# Side-chain substitutions in a nanobody against a DUF1885 family protein

The target was a DUF1885 family protein from *Metabacillus arenae*.

Target sequence: MASYAFIKLGEADTGFSREDLLHYIQYYKEITSKTGQQLDWGYENAAFPYDVDDVDDHLVLASKERGYYKIFLSVQQKDENEQKHTYIQVFLPEKATHGDKGKANEFCKFIAKKVKGELHLFSGKVMSFNKK

Starting nanobody, numbered sequentially along the chain: QVQLVESGGGLVQAGGSLTLSCVASGRTASLEGRGWFRQAPGKEREFVAAINLLTRTINYADSVKGRFTISRDDAKNTVYLQMNSLKPEETAVYYCAAAYPSRPATTPSDARYWGQGTQVTVSS

Folding the sequences together gives this model.
Amino acid sequence: MASYAFIKLGEADTGFSREDLLHYIQYYKEITSKTGQQLDWGYENAAFPYDVDDVDDHLVLASKERGYYKIFLSVQQKDENEQKHTYIQVFLPEKATHGDKGKANEFCKFIAKKVKGELHLFSGKVMSFNKK
Amino acid sequence: QVQLVESGGGLVQAGGSLTLSCVASGRTASLEGRGWFRQAPGKEREFVAAINLLTRTINYADSVKGRFTISRDDAKNTVYLQMNSLKPEETAVYYCAAAYPSRPATTPSDARYWGQGTQVTVSS
Repeated sequence: MASYAFIKLGEADTGFSREDLLHYIQYYKEITSKTGQQLDWGYENAAFPYDVDDVDDHLVLASKERGYYKIFLSVQQKDENEQKHTYIQVFLPEKATHGDKGKANEFCKFIAKKVKGELHLFSGKVMSFNKK
Repeated sequence: QVQLVESGGGLVQAGGSLTLSCVASGRTASLEGRGWFRQAPGKEREFVAAINLLTRTINYADSVKGRFTISRDDAKNTVYLQMNSLKPEETAVYYCAAAYPSRPATTPSDARYWGQGTQVTVSS
């Protein structure tokens, strides 16, 4: 079943772009792959089982590993109450697996903490990291 | 929203050293690109050094390699520029810049925010 999570950024983050999001995802891939190598036993592939593709208006995380399919990420802006808000949307397609949902939750929490955003999880739970 | 404040500038003799500081405040979490630029009178602002706080990538202008060192203190949200073996032609106003992480912060157009600048004067 298709589902969304999103991260609401601060009011001044209107310059945050898809290319910026790509940098956070690539950094996450780098650190989790290094941790997996240190722990051995194939963990580095299971830690981040996706190839990252930057397409025109979103990012595609696609996997050839068993138990994983795809995650989509995008950066969107919405006008709400005469203010512009930037959102990072994390989309699980209908064919997404339990593995994809687990990894998407990890990405959401990592990114939201790094950008000090407000995370709205797939469950509807809200986690705020925007305190300074 | 975001404020960058440079300090540590001053007068120094050629061959001397200075350490510049740039303290960032406000909503800075996504501004992982940090850089130092300088502008001499009548010249365009030029790149000196940059660090990407997310990836830890560092870049220097060719003219300062081996003499200048950029570093960070994340607890203080501060970036430093250690300048050694200073030359008179390095007299300029030095500016701190902050950028989103997709920008290397190596050209002025990469910067989202600028500091007010700090004067460095290197005497003969």

All structures and effects described here were computed, and no binding was measured.

## 1. Leu54, Tyr100 and Ser102

The first variant had isoleucine in place of Leu54 in CDR2, with phenylalanine in place of Tyr100 and threonine in place of Ser102 in CDR3. Predicted binding was reduced, so the starting design remained the baseline.

Leu54 had rested against the target's helical residues His23, Tyr24 and Tyr27. Tyr100 had covered target Gly15, Phe16 and Asp20, while Ser102 touched Glu19 and hydrogen-bonded to Asp20. Although each substitution was conservative, the combination gave no reliable complex, and the loss could not be assigned to any one of them.

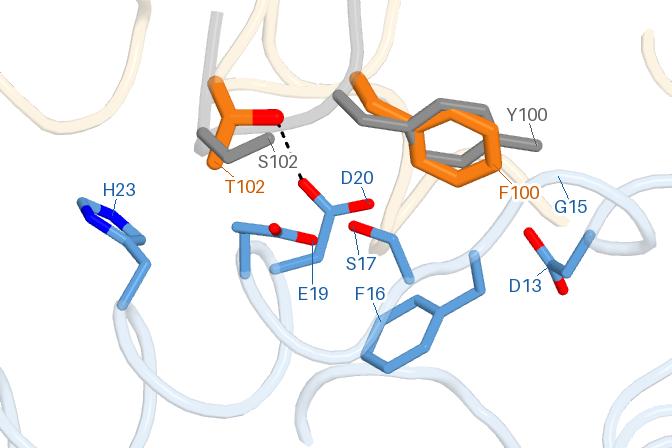
Phenylalanine in place of Tyr100 and threonine in place of Ser102 near target Phe16, Glu19 and Asp20, with old side chains gray, new ones orange and target residues blue. In every panel, a dashed line is a polar contact in that particular model; the description keeps to bonds found in a majority of the models.

## 2. Arg56

With lysine in place of Arg56 in CDR2, the nanobody was predicted to bind more weakly, and the baseline stood. Arginine had only grazed target Tyr27, yet the lysine variant could not be placed with confidence. So marginal a contact did not explain the result.

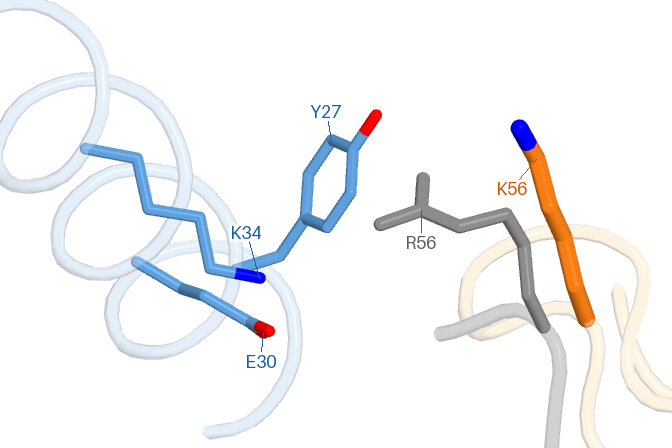
Lysine in place of Arg56, with target Tyr27, Glu30 and Lys34.

## 3. Ser30, Arg56 and Pro101

This variant combined threonine in place of Ser30 in CDR1, glycine in place of Arg56 and asparagine in place of Pro101 in CDR3. It was predicted to bind much more tightly and became the baseline.

Thr30 kept serine's hydrogen bond to target Asp13 and its contact with Phe16, and also reached Val115, plausibly through its extra methyl group. Asn101 still lay against target Asp20, but hydrogen-bonded to His23, which proline had merely touched. Gly56 made no lasting contact. The gain belonged to the set, since none of these substitutions was made alone.

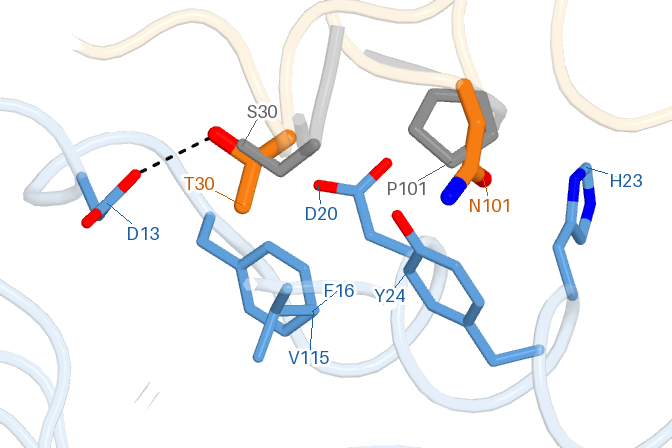
Threonine in place of Ser30 and asparagine in place of Pro101, with target Asp13, Phe16, Asp20, His23 and Val115.

## 4. Glu32

Alanine in place of Glu32 in CDR1 greatly reduced predicted binding and was set aside. Glutamate had lain against target Tyr24 and hydrogen-bonded to it. Alanine's methyl group could form no such bond, and no dependable binding arrangement emerged, suggesting that this baseline relied on the glutamate.

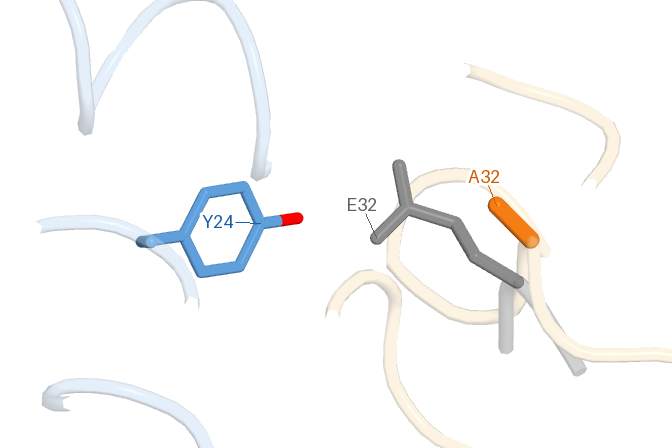
Alanine in place of Glu32, with target Tyr24.

## 5. Arg27, Glu32 and Tyr100

The next variant carried lysine in place of Arg27 in CDR1, leucine in place of Glu32 and arginine in place of Tyr100. It was predicted to bind far more weakly and was dropped.

Arg27 had formed a salt bridge with target Asp13 and hydrogen bonds to the backbone of Val115 and Lys116. In this baseline, Tyr100 hydrogen-bonded to the backbone of target Ala12 and Gly15. Lysine lacks arginine's broad hydrogen-bonding group, leucine cannot hydrogen-bond to target Tyr24, and arginine has no aromatic ring. Any of these differences might have left the complex as poorly defined as it was.

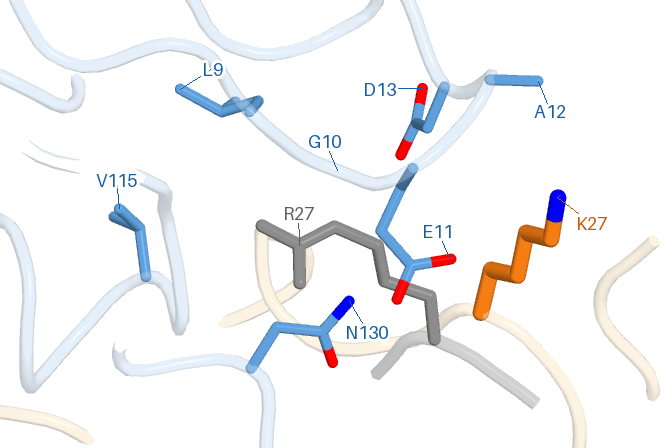
Lysine in place of Arg27, with target Ala12, Asp13 and Val115 among the residues drawn.

## 6. Glu32

Predicted binding fell sharply with lysine in place of Glu32, and the baseline was retained. The substitution reversed the charge beside target Tyr24, and the model found no convincing pose. Glutamate's hydrogen bond may again have been missed, as a lysine side chain cannot accept one.

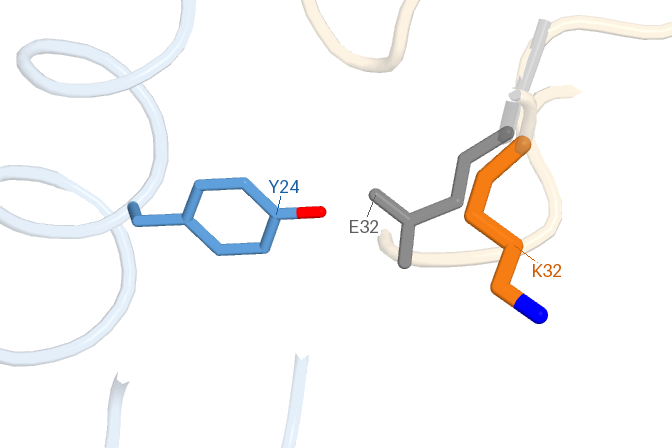
Lysine in place of Glu32 beside target Tyr24, with the variant laid onto the baseline pose.

## 7. Glu32 and Asn101

Tryptophan in place of Glu32, together with arginine in place of Asn101, gave a variant predicted to bind much more weakly. It was not kept. Large side chains replaced the hydrogen-bonding partners of target Tyr24 and His23, and the nanobody's position became uncertain. Crowding along the helix was a possible cause, though the two effects could not be separated.

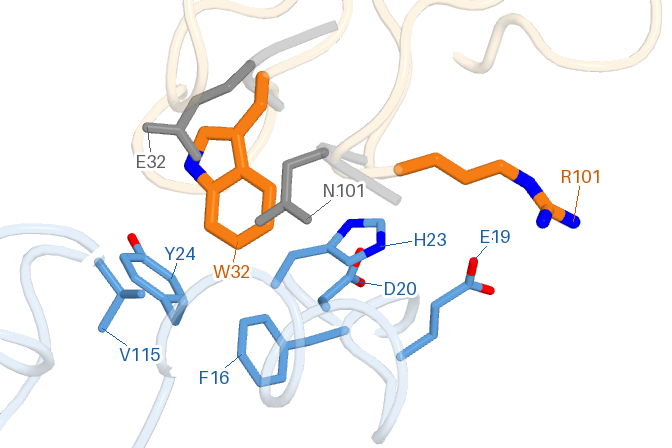
Tryptophan in place of Glu32 and arginine in place of Asn101, with target Asp20, His23 and Tyr24.

## 8. Ala105 and Asp110

Two CDR3 substitutions followed: leucine in place of Ala105 and glutamate in place of Asp110. Predicted binding improved, and both entered the baseline.

Neither position made steady contact with the target before or after, although the nanobody's Leu54 gained a contact with target Lys114. The effect was presumably indirect, perhaps through the shape of CDR3.

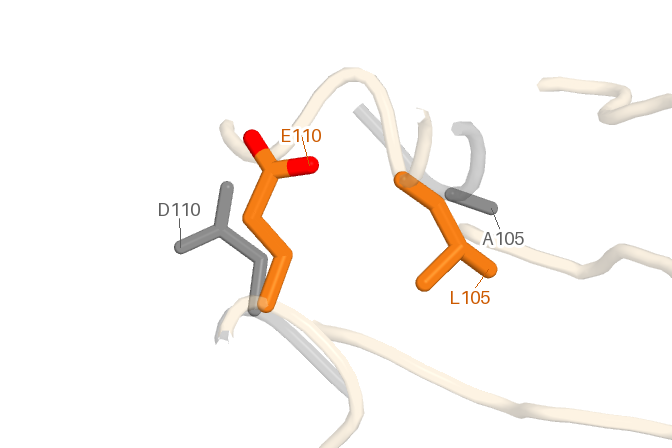
Leucine in place of Ala105 and glutamate in place of Asp110, with no target residue close enough to be drawn.

## 9. Leu54

A variant with valine in place of Leu54 was predicted to bind far more weakly, leaving the baseline as it was. Leucine had nestled against target Tyr24, Tyr27 and Lys114, whereas valine yielded no trustworthy complex. Valine is also nonpolar, but it is shorter and branches nearer the backbone, so reach and shape appeared to matter here.

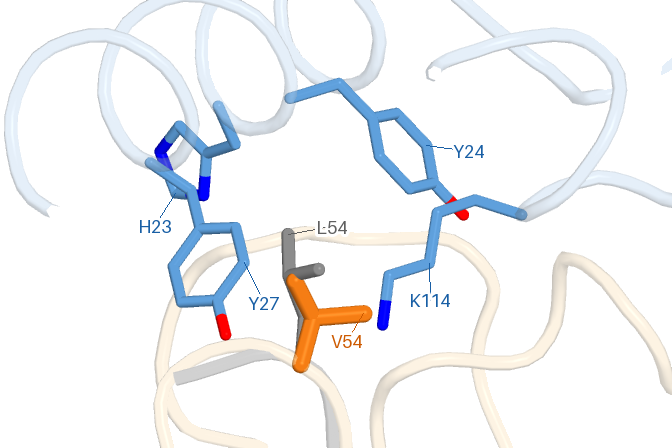
Valine in place of Leu54, laid onto the baseline pose beside target His23, Tyr24, Tyr27 and Lys114.

## 10. Glu32

Alanine in place of Glu32 was tried again, now alongside Leu105 and Glu110. This time predicted binding was improved, and the variant became the baseline.

The hydrogen bond to target Tyr24 was lost, but other nanobody residues gained contacts. The backbone of Leu54 hydrogen-bonded to target Tyr27, while Asn101 met Tyr24 and hydrogen-bonded to the backbone of Asp20. The smaller side chain may have let the helix settle closer. Only the two CDR3 substitutions distinguished this variant from the fourth, so the value of glutamate evidently depended on the rest of the nanobody.

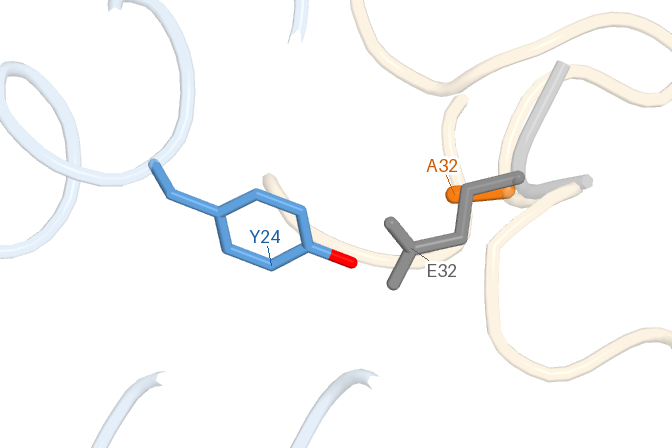
Alanine in place of Glu32, with target Tyr24.

## 11. Tyr113

Methionine in place of Tyr113 in CDR3 caused a large drop in predicted binding and was discarded. Tyrosine had only brushed target Ala12, and methionine had no steady partner. Elsewhere, Asn101 lost its hydrogen bond to the backbone of target Asp20, although it gained packing against His23, as did Thr30 against Asp13. The aromatic ring may have helped hold CDR3 in position.

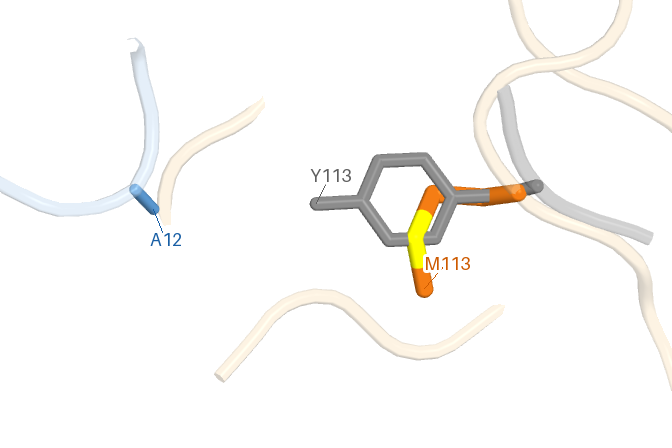
Methionine in place of Tyr113, with target Ala12.

## 12. Leu54

With phenylalanine in place of Leu54, predicted binding was greatly reduced, and leucine was kept. The contacts with target Tyr24, Tyr27 and Lys114 disappeared, along with the backbone hydrogen bond to Tyr27. Phenylalanine found no stable partner, suggesting that its rigid ring fitted leucine's site poorly.

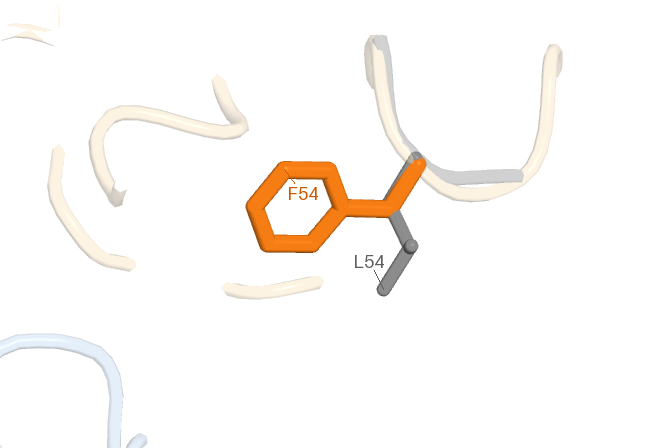
Phenylalanine in place of Leu54, with the baseline nanobody laid onto the new pose and no target residue close enough to be drawn.

## 13. Leu54

The variant with asparagine in place of Leu54 was predicted to bind much more weakly and was not carried forward. No well-defined complex was obtained. Asparagine resembles leucine in outline, but its polar amide was probably a poor match for the rings of target Tyr24 and Tyr27 and the hydrocarbon stem of Lys114.

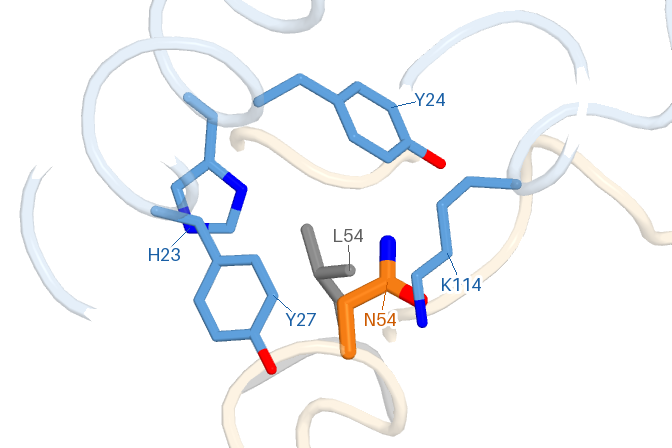
Asparagine in place of Leu54, laid onto the baseline pose beside target His23, Tyr24, Tyr27 and Lys114.

## 14. Arg112

Histidine in place of Arg112 in CDR3 markedly reduced predicted binding, so the baseline held. Arginine's faint contact with target Thr14 vanished. In the same loop, Asn101 lost its hydrogen bond to the backbone of target Asp20, and Ser102 lost contact with His23. Like its neighbor Tyr113, Arg112 seemed to support the residues that met the helix.

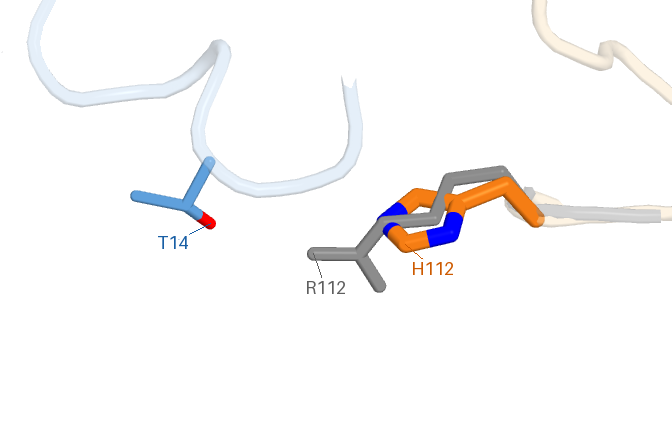
Histidine in place of Arg112, with target Thr14.

## 15. Asn101

With tyrosine in place of Asn101, the nanobody was predicted to bind far more weakly, and the substitution was rejected. Asparagine had touched target Asp20 and Tyr24 and hydrogen-bonded to His23 and the Asp20 backbone. Tyrosine lay against His23 and Tyr24, but made no hydrogen bonds and no longer touched Asp20. Its ring may have been too large for the space.

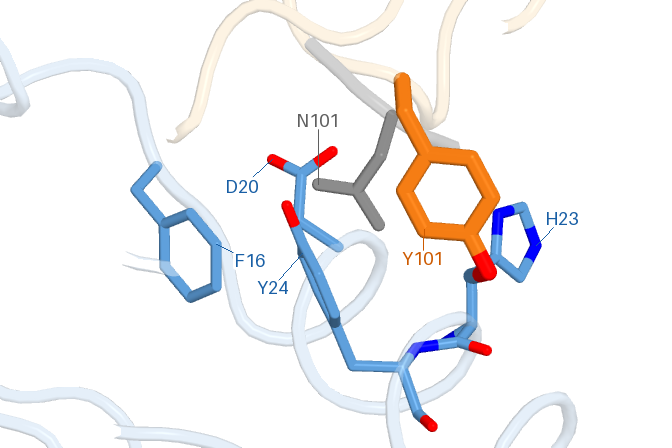
Tyrosine in place of Asn101, with target Phe16, Asp20, His23 and Tyr24.

## 16. Asn101

Valine in place of Asn101 improved predicted binding and was adopted into the baseline. Valine also gave up the hydrogen bonds, but it fitted against target Asp20, His23 and Tyr24 together. Compared with tyrosine, this suggested that compact packing mattered more than polarity. A nonpolar side chain also avoids the cost of stripping water from an amide.

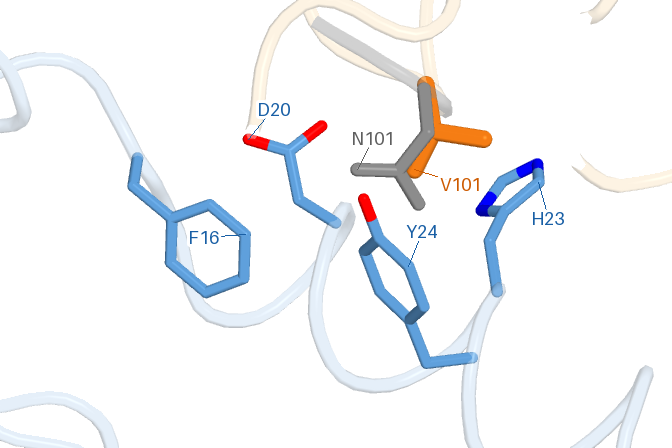
Valine in place of Asn101, with target Phe16, Asp20, His23 and Tyr24.

## 17. Ala32

Predicted binding was reduced by phenylalanine in place of Ala32, so alanine stayed. Alanine had scarcely reached target Tyr24, whereas the ring pressed against both Tyr24 and Lys114. The added contact did not account for the loss, though the ring may have crowded Leu54, which used the same target residues.

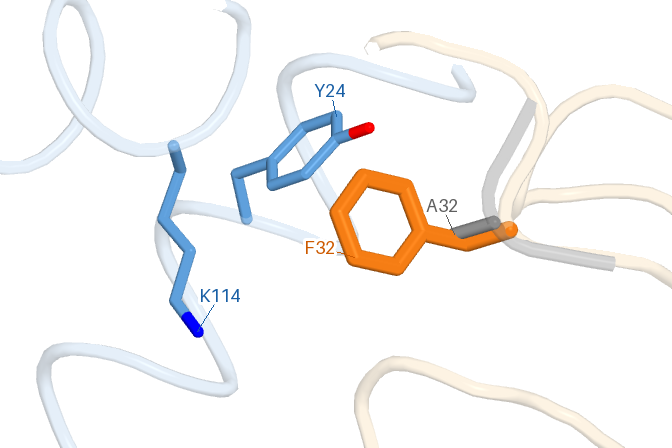
Phenylalanine in place of Ala32, with target Tyr24 and Lys114.

## 18. Leu54

Phenylalanine in place of Leu54 was revisited with Val101 present. The variant was predicted to bind much more weakly and was not retained.

Here the ring kept leucine's contacts with target Tyr24, Tyr27 and Lys114 and also reached target Phe110. The nanobody's Tyr100 gained a hydrogen bond to the backbone of target Ala12. These contacts did not explain the loss, but phenylalanine had now fared poorly in two backgrounds.

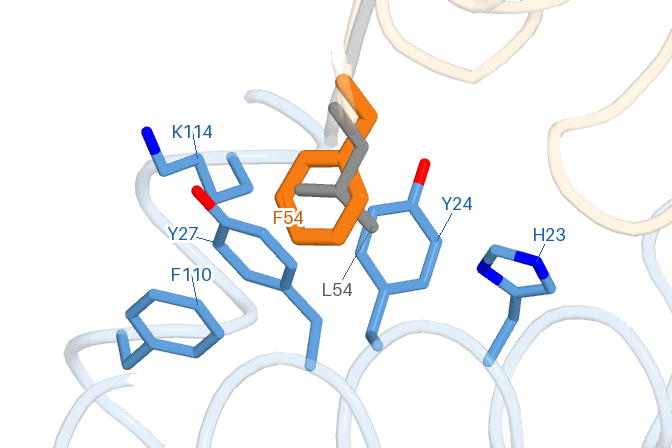
Phenylalanine in place of Leu54, with target His23, Tyr24, Tyr27, Phe110 and Lys114.

## What the predictions favored

The best design was variant 16, which differed from the start by Thr30, Ala32, Gly56, Val101, Leu105 and Glu110. Its interface was modelled with confidence, and it was predicted to bind much more tightly than the starting nanobody.

Final sequence: QVQLVESGGGLVQAGGSLTLSCVASGRTATLAGRGWFRQAPGKEREFVAAINLLTGTINYADSVKGRFTISRDDAKNTVYLQMNSLKPEETAVYYCAAAYVSRPLTTPSEARYWGQGTQVTVSS

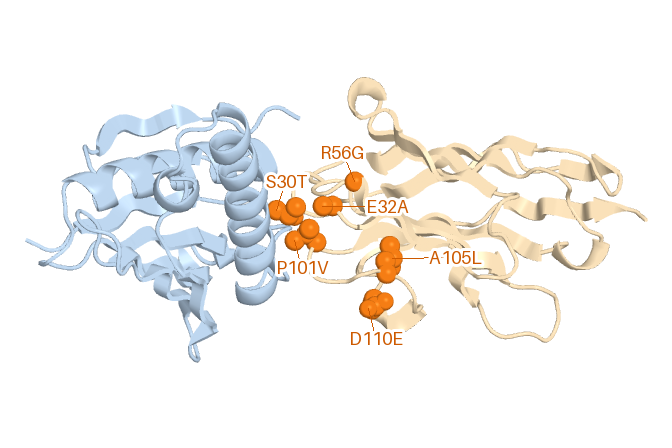
The final complex, with the target pale blue, the nanobody pale orange and side chains that differ from the start as orange spheres.

Along the target helix, the predictions favored moderately sized nonpolar side chains: Leu54 against target Tyr24, Tyr27 and nearby Lys114, and Val101 against target Asp20, His23 and Tyr24. Thr55 added contact with target Tyr27, and Ser102 hydrogen-bonded to Asp20.

At the target's loops, the favored design used side chains that both packed and made polar bonds. Arg27 paired with target Asp13 and the backbone of Val115 and Lys116, residues that Ala29 also touched. Thr30 hydrogen-bonded to target Asp13 and met Phe16 and Val115, while Tyr100 covered Gly15, Phe16 and Asp20. Positions 27, 30, 100 and 102 were never changed singly, so their individual requirements remained uncertain.

The predictions disfavored valine, asparagine or phenylalanine at nanobody position 54, and aromatic bulk at 32 or 101. Alanine was preferred at 32, but only once Leu105 and Glu110 were present. Arg112 and Tyr113 were best preserved despite their slight contact with the target.